A tyrosine on a β-strand marks this site, a stretch of sheet and loops where aromatic rings mix with charged side chains. The target is an immunodominant staphylococcal antigen IsaB family protein from Staphylococcus agnetis, and the binder is a three-helix minibinder of 66 residues. All structures and outcomes here are model predictions, untested in the laboratory.

Target: MHKFTAVFLLNSVLLGYFTEDRVKANEVSSTYLENKLESEKMYNFVGNASKKATFIINKEFIDSLDNGKLRFNGYIIKQNTNSDVEYKKVFDSQVIAISNNKAKSISFYINDELVSLSDVKKVYNKDKLKHIPYTNEDARYPEDGAYIYKGDKIYLQFEVSNNYLTFVTLGSPETE

Starting binder: MSEEEEKELEEELKKLLEKLGEIVEEDPDPALIVKVALEHIKNKSIDSQVRYAKSFLTYLRREAKQ

Backbone model:
């Protein structure tokens, strides 16, 4: 039995994320406008992802993995951090939270047969999609296993069994 | 599905659940979402439960490596 590579590094992310630069936050109305414009351009998902999982094959969602403009259940994904984390449940998603609005990763299962691997292959760039087959004991079909879409800003990992997605993680298992 | 295939799936599910249980007991924080998901799939067909259990096990094994 081999060690698992975890998107969720429980390694000592002890310090460093909390910064003292909050002192400058008083500067401004221009900051407000910039945040508003960014928010208006973001792909925003709220709710129980397990039942609404078809967003995974939506073009705007897919684009957000490359441009980083994704808000998911109130969280923005931050991939490269050594911060302390908190494991939280938000709706039916697990959030590995860095703060009240930033997450190292977000995971959820997909109910029923809402999204197929075939659907994913039609809309995702295959050059960025890597397949990690199950081991001999776990493999029933050649295409079973984990897949990682290496978005430019956010990785999307998902598990496939019998042509259907079952489990999804936003944020890279290779973030360290 | 034949009765033999169904019996094989039941045995497979039993093994998968045993492996999942061991991992959940050793490291419960990464397993939180798996516990939630297991509650939602226990009413599904045996074939469906096997598919999800494999996914959960793979996820947890991958989390343990990081």
């Amino acid at each position: 039995m081999h060690k698992f590579t975890a998107v969720f590094l429980l390694n000592s992310v002890l310090l460093g994320y909390f910064t003292e630069d909050r002192v400058k936050a008083n500067e401004v109305s221009s900051t407000y406008l910039e945040n508003k414009l960014e928010s208006e351009k973001m792909y925003n998902f709220v709710g129980n992802a397990s039942k609404k999982a078809t967003f995974i094959i939506n073009k705007e969602f897919i684009d957000s993995l490359d441009n980083g403009k994704l808000r998911f259940n109130g969280y923005i994904i931050k991939q490269n951090t050594n911060s302390d984390v908190e494991y939280k449940k938000v709706f039916d998603s697990q959030v590995i939270a860095i703060s009240n609005n930033k997450a190292k990763s977000i995971s959820f299962y997909i109910n029923d047969e809402l999204v197929s691997l075939s659907d994913v292959k039609k809309v995702y760039n295959k050059d960025k999609l890597k397949h990690i087959p199950y081991t001999n004991e776990d493999a029933r079909y050649p295409e079973d296993g984990a897949y990682i879409y290496k978005g430019d800003k956010i990785y999307l990992q998902f598990e496939v069994s019998n042509n259907y997605l079952t489990f999804v993680t936003l944020g890279s298992p290779e973030t360290e | 599905m034949s009765e033999e295939e169904e019996k094989e799936l039941e045995e497979e599910l039993k093994k998968l659940l045993e492996k999942l249980g061991e991992i959940v007991e050793e490291d419960p924080d990464p397993a939180l979402i798996v516990k939630v998901a297991l509650e939602h799939i226990k009413n599904k067909s045996i074939d469906s439960q096997v598919r999800y259990a494999k996914s959960f096990l793979t996820y947890l094994r991958r989390e343990a490596k990081q």

That tyrosine is Y109, which faces binder helix 2, while helix 3 runs past the target's Y134, E159 and T166. Each candidate is built from, and compared with, the working design, the best so far. Replaced residues are the binder's, and their contact partners are the target's.

The first candidate is V36L/K54N/T58N. V36 on helix 2 rests against K89; on helix 3, K54 hydrogen-bonds to the D138 backbone near the like-charged R140, and T58 lies against Y134 and E159. It ranks about the same and is not kept. In a shifted pose, L36 retains K89, N58 retains Y134, and N54 only grazes the target.

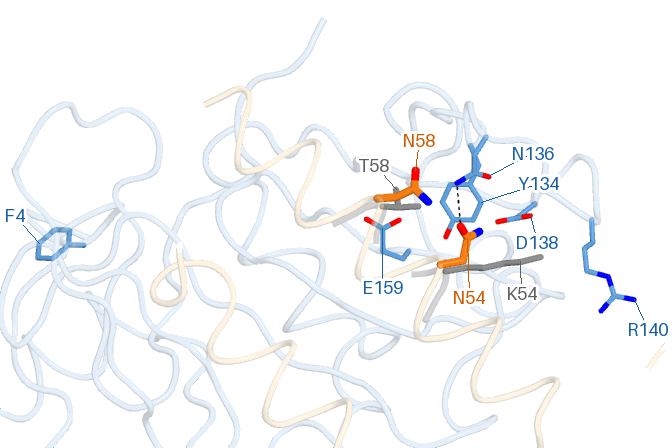
T58N and K54N near target Y134, D138, R140 and E159, with old side chains gray, new ones orange and target residues blue. Throughout, dashed lines are the polar contacts of just the one model drawn; the discussion ignores those that don't recur across predictions.

E12Q/D27G/K65R replaces E12 on helix 1, which forms a salt bridge with R140, along with loop residue D27 and helix 3 residue K65, neither in steady contact. The candidate is predicted to bind far worse, and no reliable pose emerges. Losing the bridge or loosening the loop with glycine could contribute, but the effects cannot be separated.

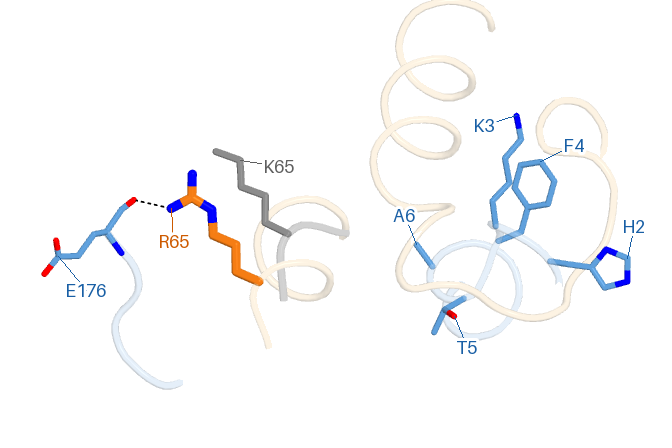
K65R with target residues H2 to A6 and E176.

In L9I/I33W/Q66A, L9 on helix 1 grazes R140 and the terminal Q66 touches P173. I33 on helix 2 nestles among S93, Q94, F108 and F167, with a backbone hydrogen bond to Q94. The modelled interaction gets far weaker. The binder cannot be placed with confidence, perhaps because tryptophan is too large for the space isoleucine fills.

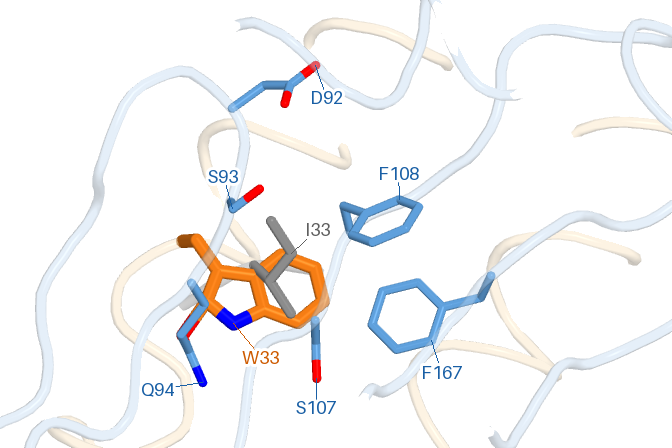
I33W among target S93, Q94, F108 and F167.

E12K/L60E/E63P alters the partner of R140 again, plus two helix 3 residues without steady target contacts. It ranks far worse, with no dependable pose. Proline disrupts helices, and a charge replacing leucine may disturb the binder's core, so the fold itself could be suffering.

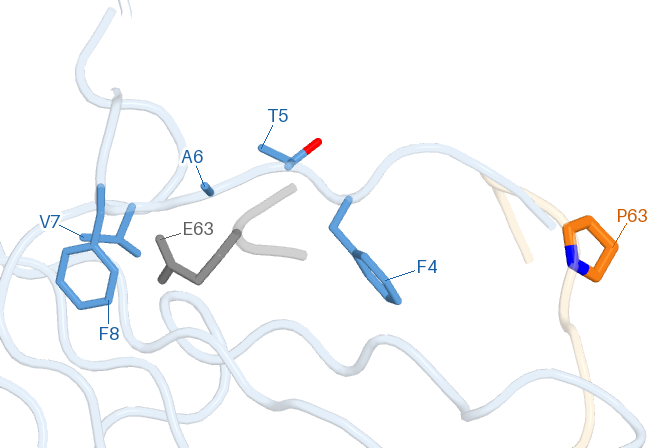
E63P near target F4 to F8, with the candidate overlaid on the earlier pose.

D29Q/V36L/A37L involves the loop residue D29, which touches Y87, and two helix 2 residues, V36 against K89 and A37 against Y109. This candidate is predicted to bind far better and becomes the working design. The pose shifts: L36 now spans K89, Q94 and Y109, L37 lies on Y109, and Q29 only brushes Y87. Binder L32 also reaches Q94, and binder I33 gains packing and a backbone hydrogen bond with Y109, although H40 loses its hydrogen bond to that tyrosine. Fuller nonpolar cover of the ring is a plausible reason. V36L brought no gain with its earlier partners, so the credit belongs to the combination.

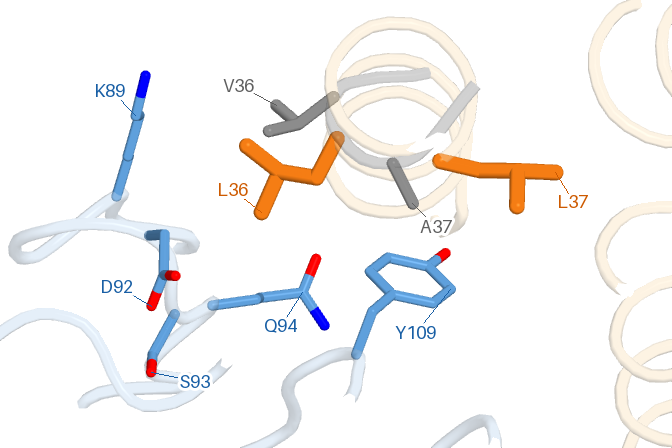
V36L and A37L beside target K89, Q94 and Y109.

Next comes E12Y/L36R/R62F. E12 has no steady partner in the current pose, L36 covers K89, Q94 and Y109, and R62 on helix 3 forms a salt bridge with E159. The modelled interaction becomes much weaker. Y12 hydrogen-bonds to D138 and F62 finds a patch around I132 and A146, but R36 puts a positive charge beside K89, and binder L32 leaves Y87, K88 and K89. Repulsion and the lost bridge probably outweigh the new contacts.

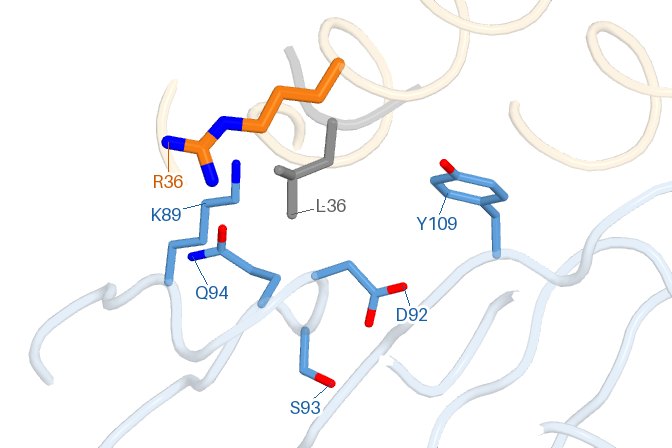
L36R beside target K89, Q94 and Y109.

L32M/R51F/R62K changes L32, which lies across Y87, K88, K89 and Q94; R51 on helix 3, which pairs with D112 and touches S161 and N162; and R62, the partner of E159. It ranks far worse and yields no trustworthy pose. Phenylalanine cannot replace the charge pairing with D112, though the two milder replacements may also cost something.

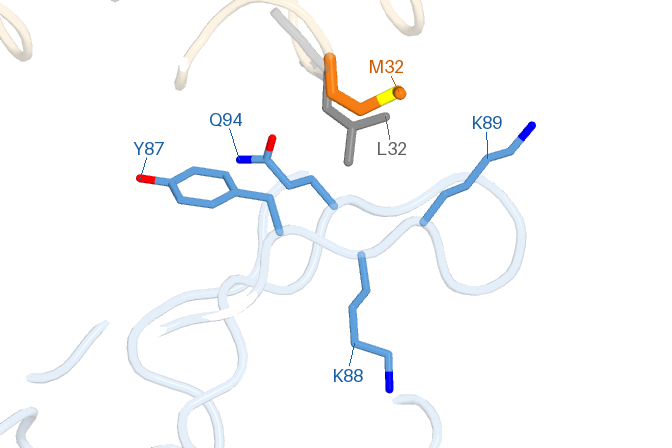
L32M by target Y87, K88, K89 and Q94, with the candidate overlaid on the earlier pose.

K44R/Y52L/S55D falls on a polar cluster. Loop residue K44 pairs with D112. On helix 3, Y52 hydrogen-bonds to the I110 backbone and D112 while resting against T166, and S55 hydrogen-bonds to Y134 and T166. Predicted binding is far worse, and the binder's placement is uncertain. Leucine lacks the tyrosine's reach and hydroxyl, making Y52L a reasonable suspect.

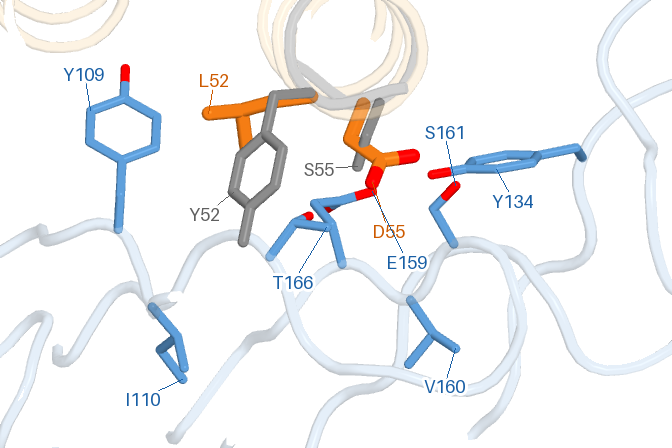
Y52L and S55D near target I110, Y134 and T166, with the candidate overlaid on the earlier pose.

With L37Y/S55N/Y59K, the residues replaced are L37 on Y109, S55 between Y134 and T166, and Y59, which lies against E159 and F167 from helix 3. The candidate ranks far worse. Y37 reaches both Y109 and F167, N55 hydrogen-bonds to S161 instead, and K59 keeps the old neighbours. However, binder I33 loses Y109 and L36 loses Q94, suggesting that the larger ring at 37 disturbs the seating of helix 2.

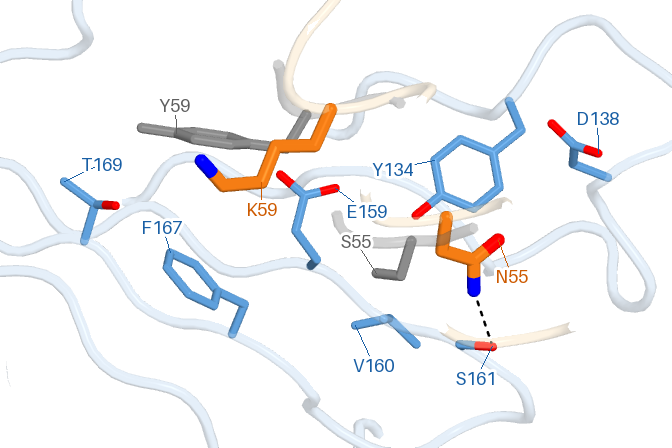
S55N and Y59K near target Y134, E159, S161 and F167.

L32G/D47Y/E63R changes the leucine spanning Y87 to K89 and Q94, and two helix 3 acids: D47, without a steady partner, and E63, near the like-charged E176. The modelled interaction gets weaker. Y47 gains a hydrogen bond to N162 and R63 finds no partner, while G32 hardly meets the target and binder I33 stops packing against Y109. Glycine probably costs both contact surface and helix stability.

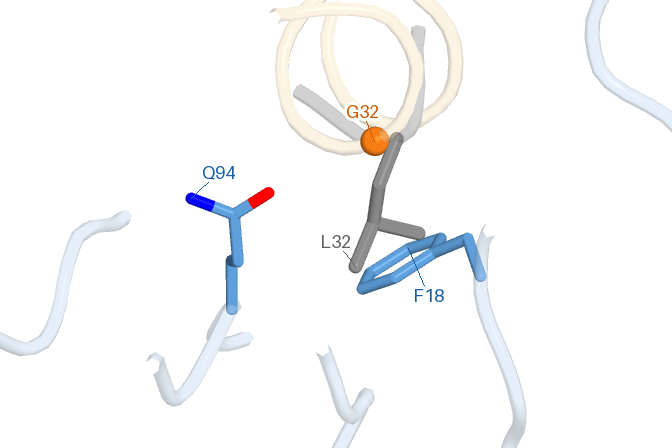
L32G near target F18 and Q94, with the old binder overlaid on the new pose.

In K54R/E63K/Q66M, K54 touches D138 close to R140, E63 sits near E176, and Q66 has no steady contact. Predicted binding is essentially unchanged, and the working design stays. R54 remains near the positive R140, and neither K63 nor M66 engages the target, so relieving the like-charge pairing at 63 appears to offer little.

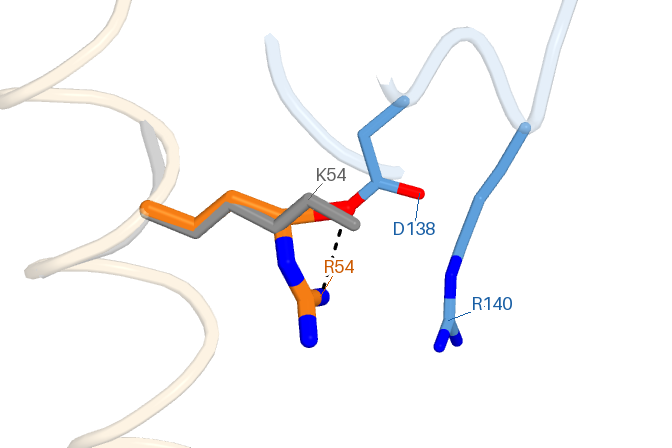
K54R near target D138 and R140, with the old binder overlaid on the new pose.

E12R/S55D/T58N replaces the unpartnered E12, the serine bonded to Y134 and T166, and T58, which rests on Y134. It ranks better and is carried forward as the working design. R12 forms a salt bridge with D138, and N58 hydrogen-bonds to the same aspartate while staying on Y134. D55 hydrogen-bonds to Y134, S161 and T166, whose hydroxyls suit a carboxylate. This richer polar network probably explains the gain, though no replacement is isolated. S55D also appeared in a much poorer candidate and T58N in a neutral one, so context matters.

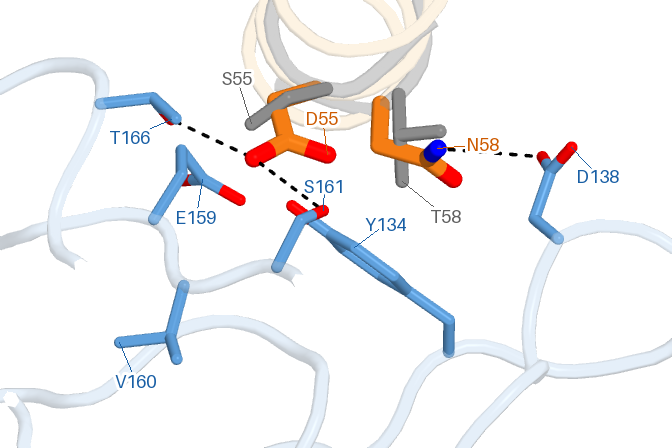
S55D and T58N among target Y134, D138, S161 and T166.

D55E/Y59R/R61W alters three helix 3 residues: D55 among those hydroxyls, Y59 against E159 and F167, and R61, which just brushes D138. The candidate is predicted to bind far worse, without a credible pose. Glutamate may overshoot the hydroxyl cluster, and this is again a long cation replacing the ring at 59.

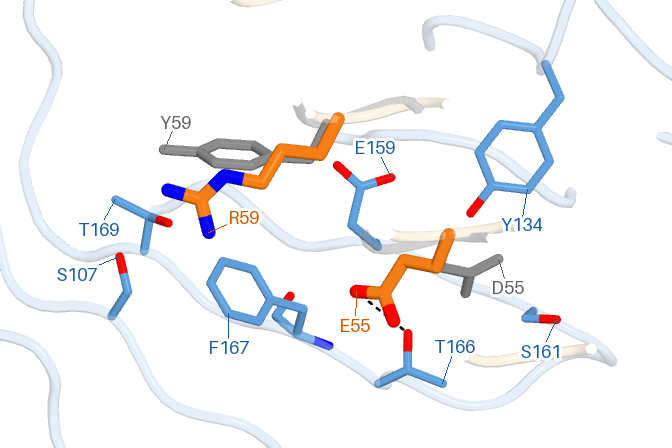
D55E and Y59R near target Y134, E159, S161, T166 and F167.

L37Y/H40L/S48H involves L37 on Y109, H40 on helix 2 against Y109 and N111, and S48 on helix 3, hydrogen-bonded to D112. The modelled interaction weakens sharply. Y37 again reaches F167, L40 keeps only Y109, and H48 scarcely meets D112. The pose shifts, and binder L32 loses K88, K89 and Q94. Both candidates with Y37 shed helix 2 contacts, consistent with crowding.

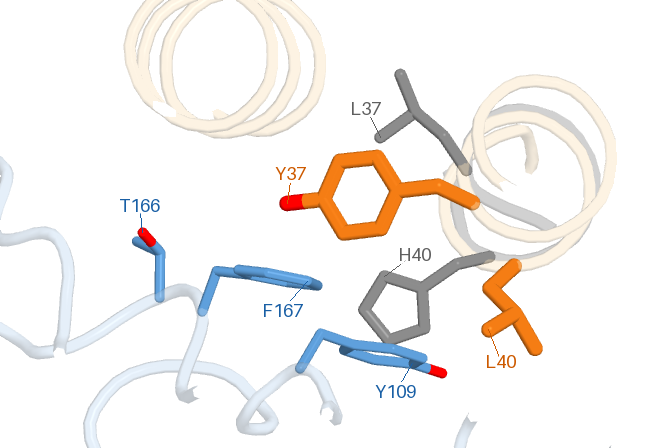
L37Y and H40L by target Y109, T166 and F167, with the old binder overlaid on the new pose.

L32P/L36A/Q66M replaces the two leucines that share K89 and Q94, plus the free terminal glutamine. It ranks far worse. P32 only skims Q94, A36 keeps Q94 alone, and M66 touches E174. Binder I33 loses its hydrogen bond to Q94, and R51 its bridge to D112. Since Q66M was tolerated earlier, the lost leucine packing is the likelier cause.

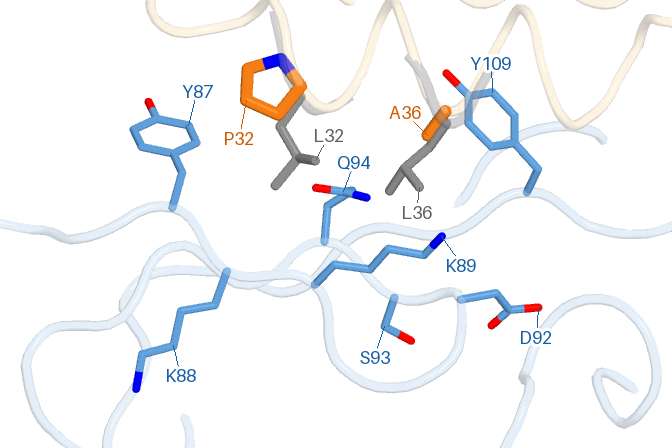
L36A and L32P opposite target Y87, K89, Q94 and Y109.

The best design overall carries D29Q/V36L/A37L and E12R/S55D/T58N. It is predicted to bind far better than the start, with a confidently modelled interface.

Final binder: MSEEEEKELEERLKKLLEKLGEIVEEDPQPALIVKLLLEHIKNKSIDSQVRYAKDFLNYLRREAKQ

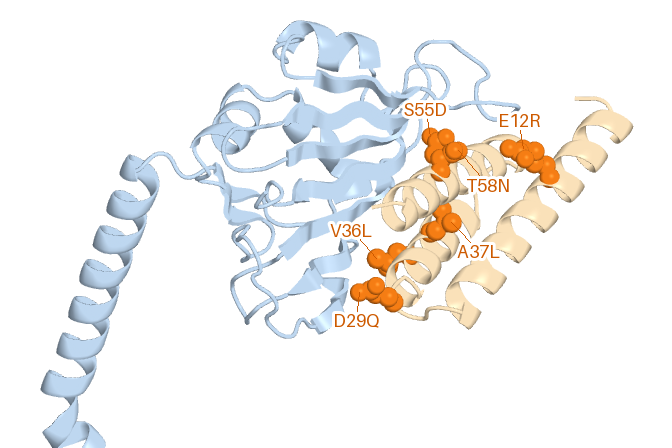
The final complex, with the target pale blue, the binder pale orange and side chains differing from the start as orange spheres.

The predictions favor medium-sized aliphatic side chains on binder helix 2, with L32, I33, L36 and L37 covering the target from Y87 and K89 across Q94 to Y109 and F167. Further along, they favor polar complements: binder K44, S48, R51 and Y52 around target D112, a short acid at 55 among the hydroxyls of Y134, S161 and T166, R12 and N58 toward D138, and R62 toward E159. Binder F56 and Y59 supply rings against target F167.

Because replacements always come in groups, the cautions are inferences too. The predictions argue against bulky aromatics at binder positions 33 and 37, shrinking 32 or 36, a positive charge at 36 or 59, proline in the helices, and removing the side chains that bond to target D112 and E159.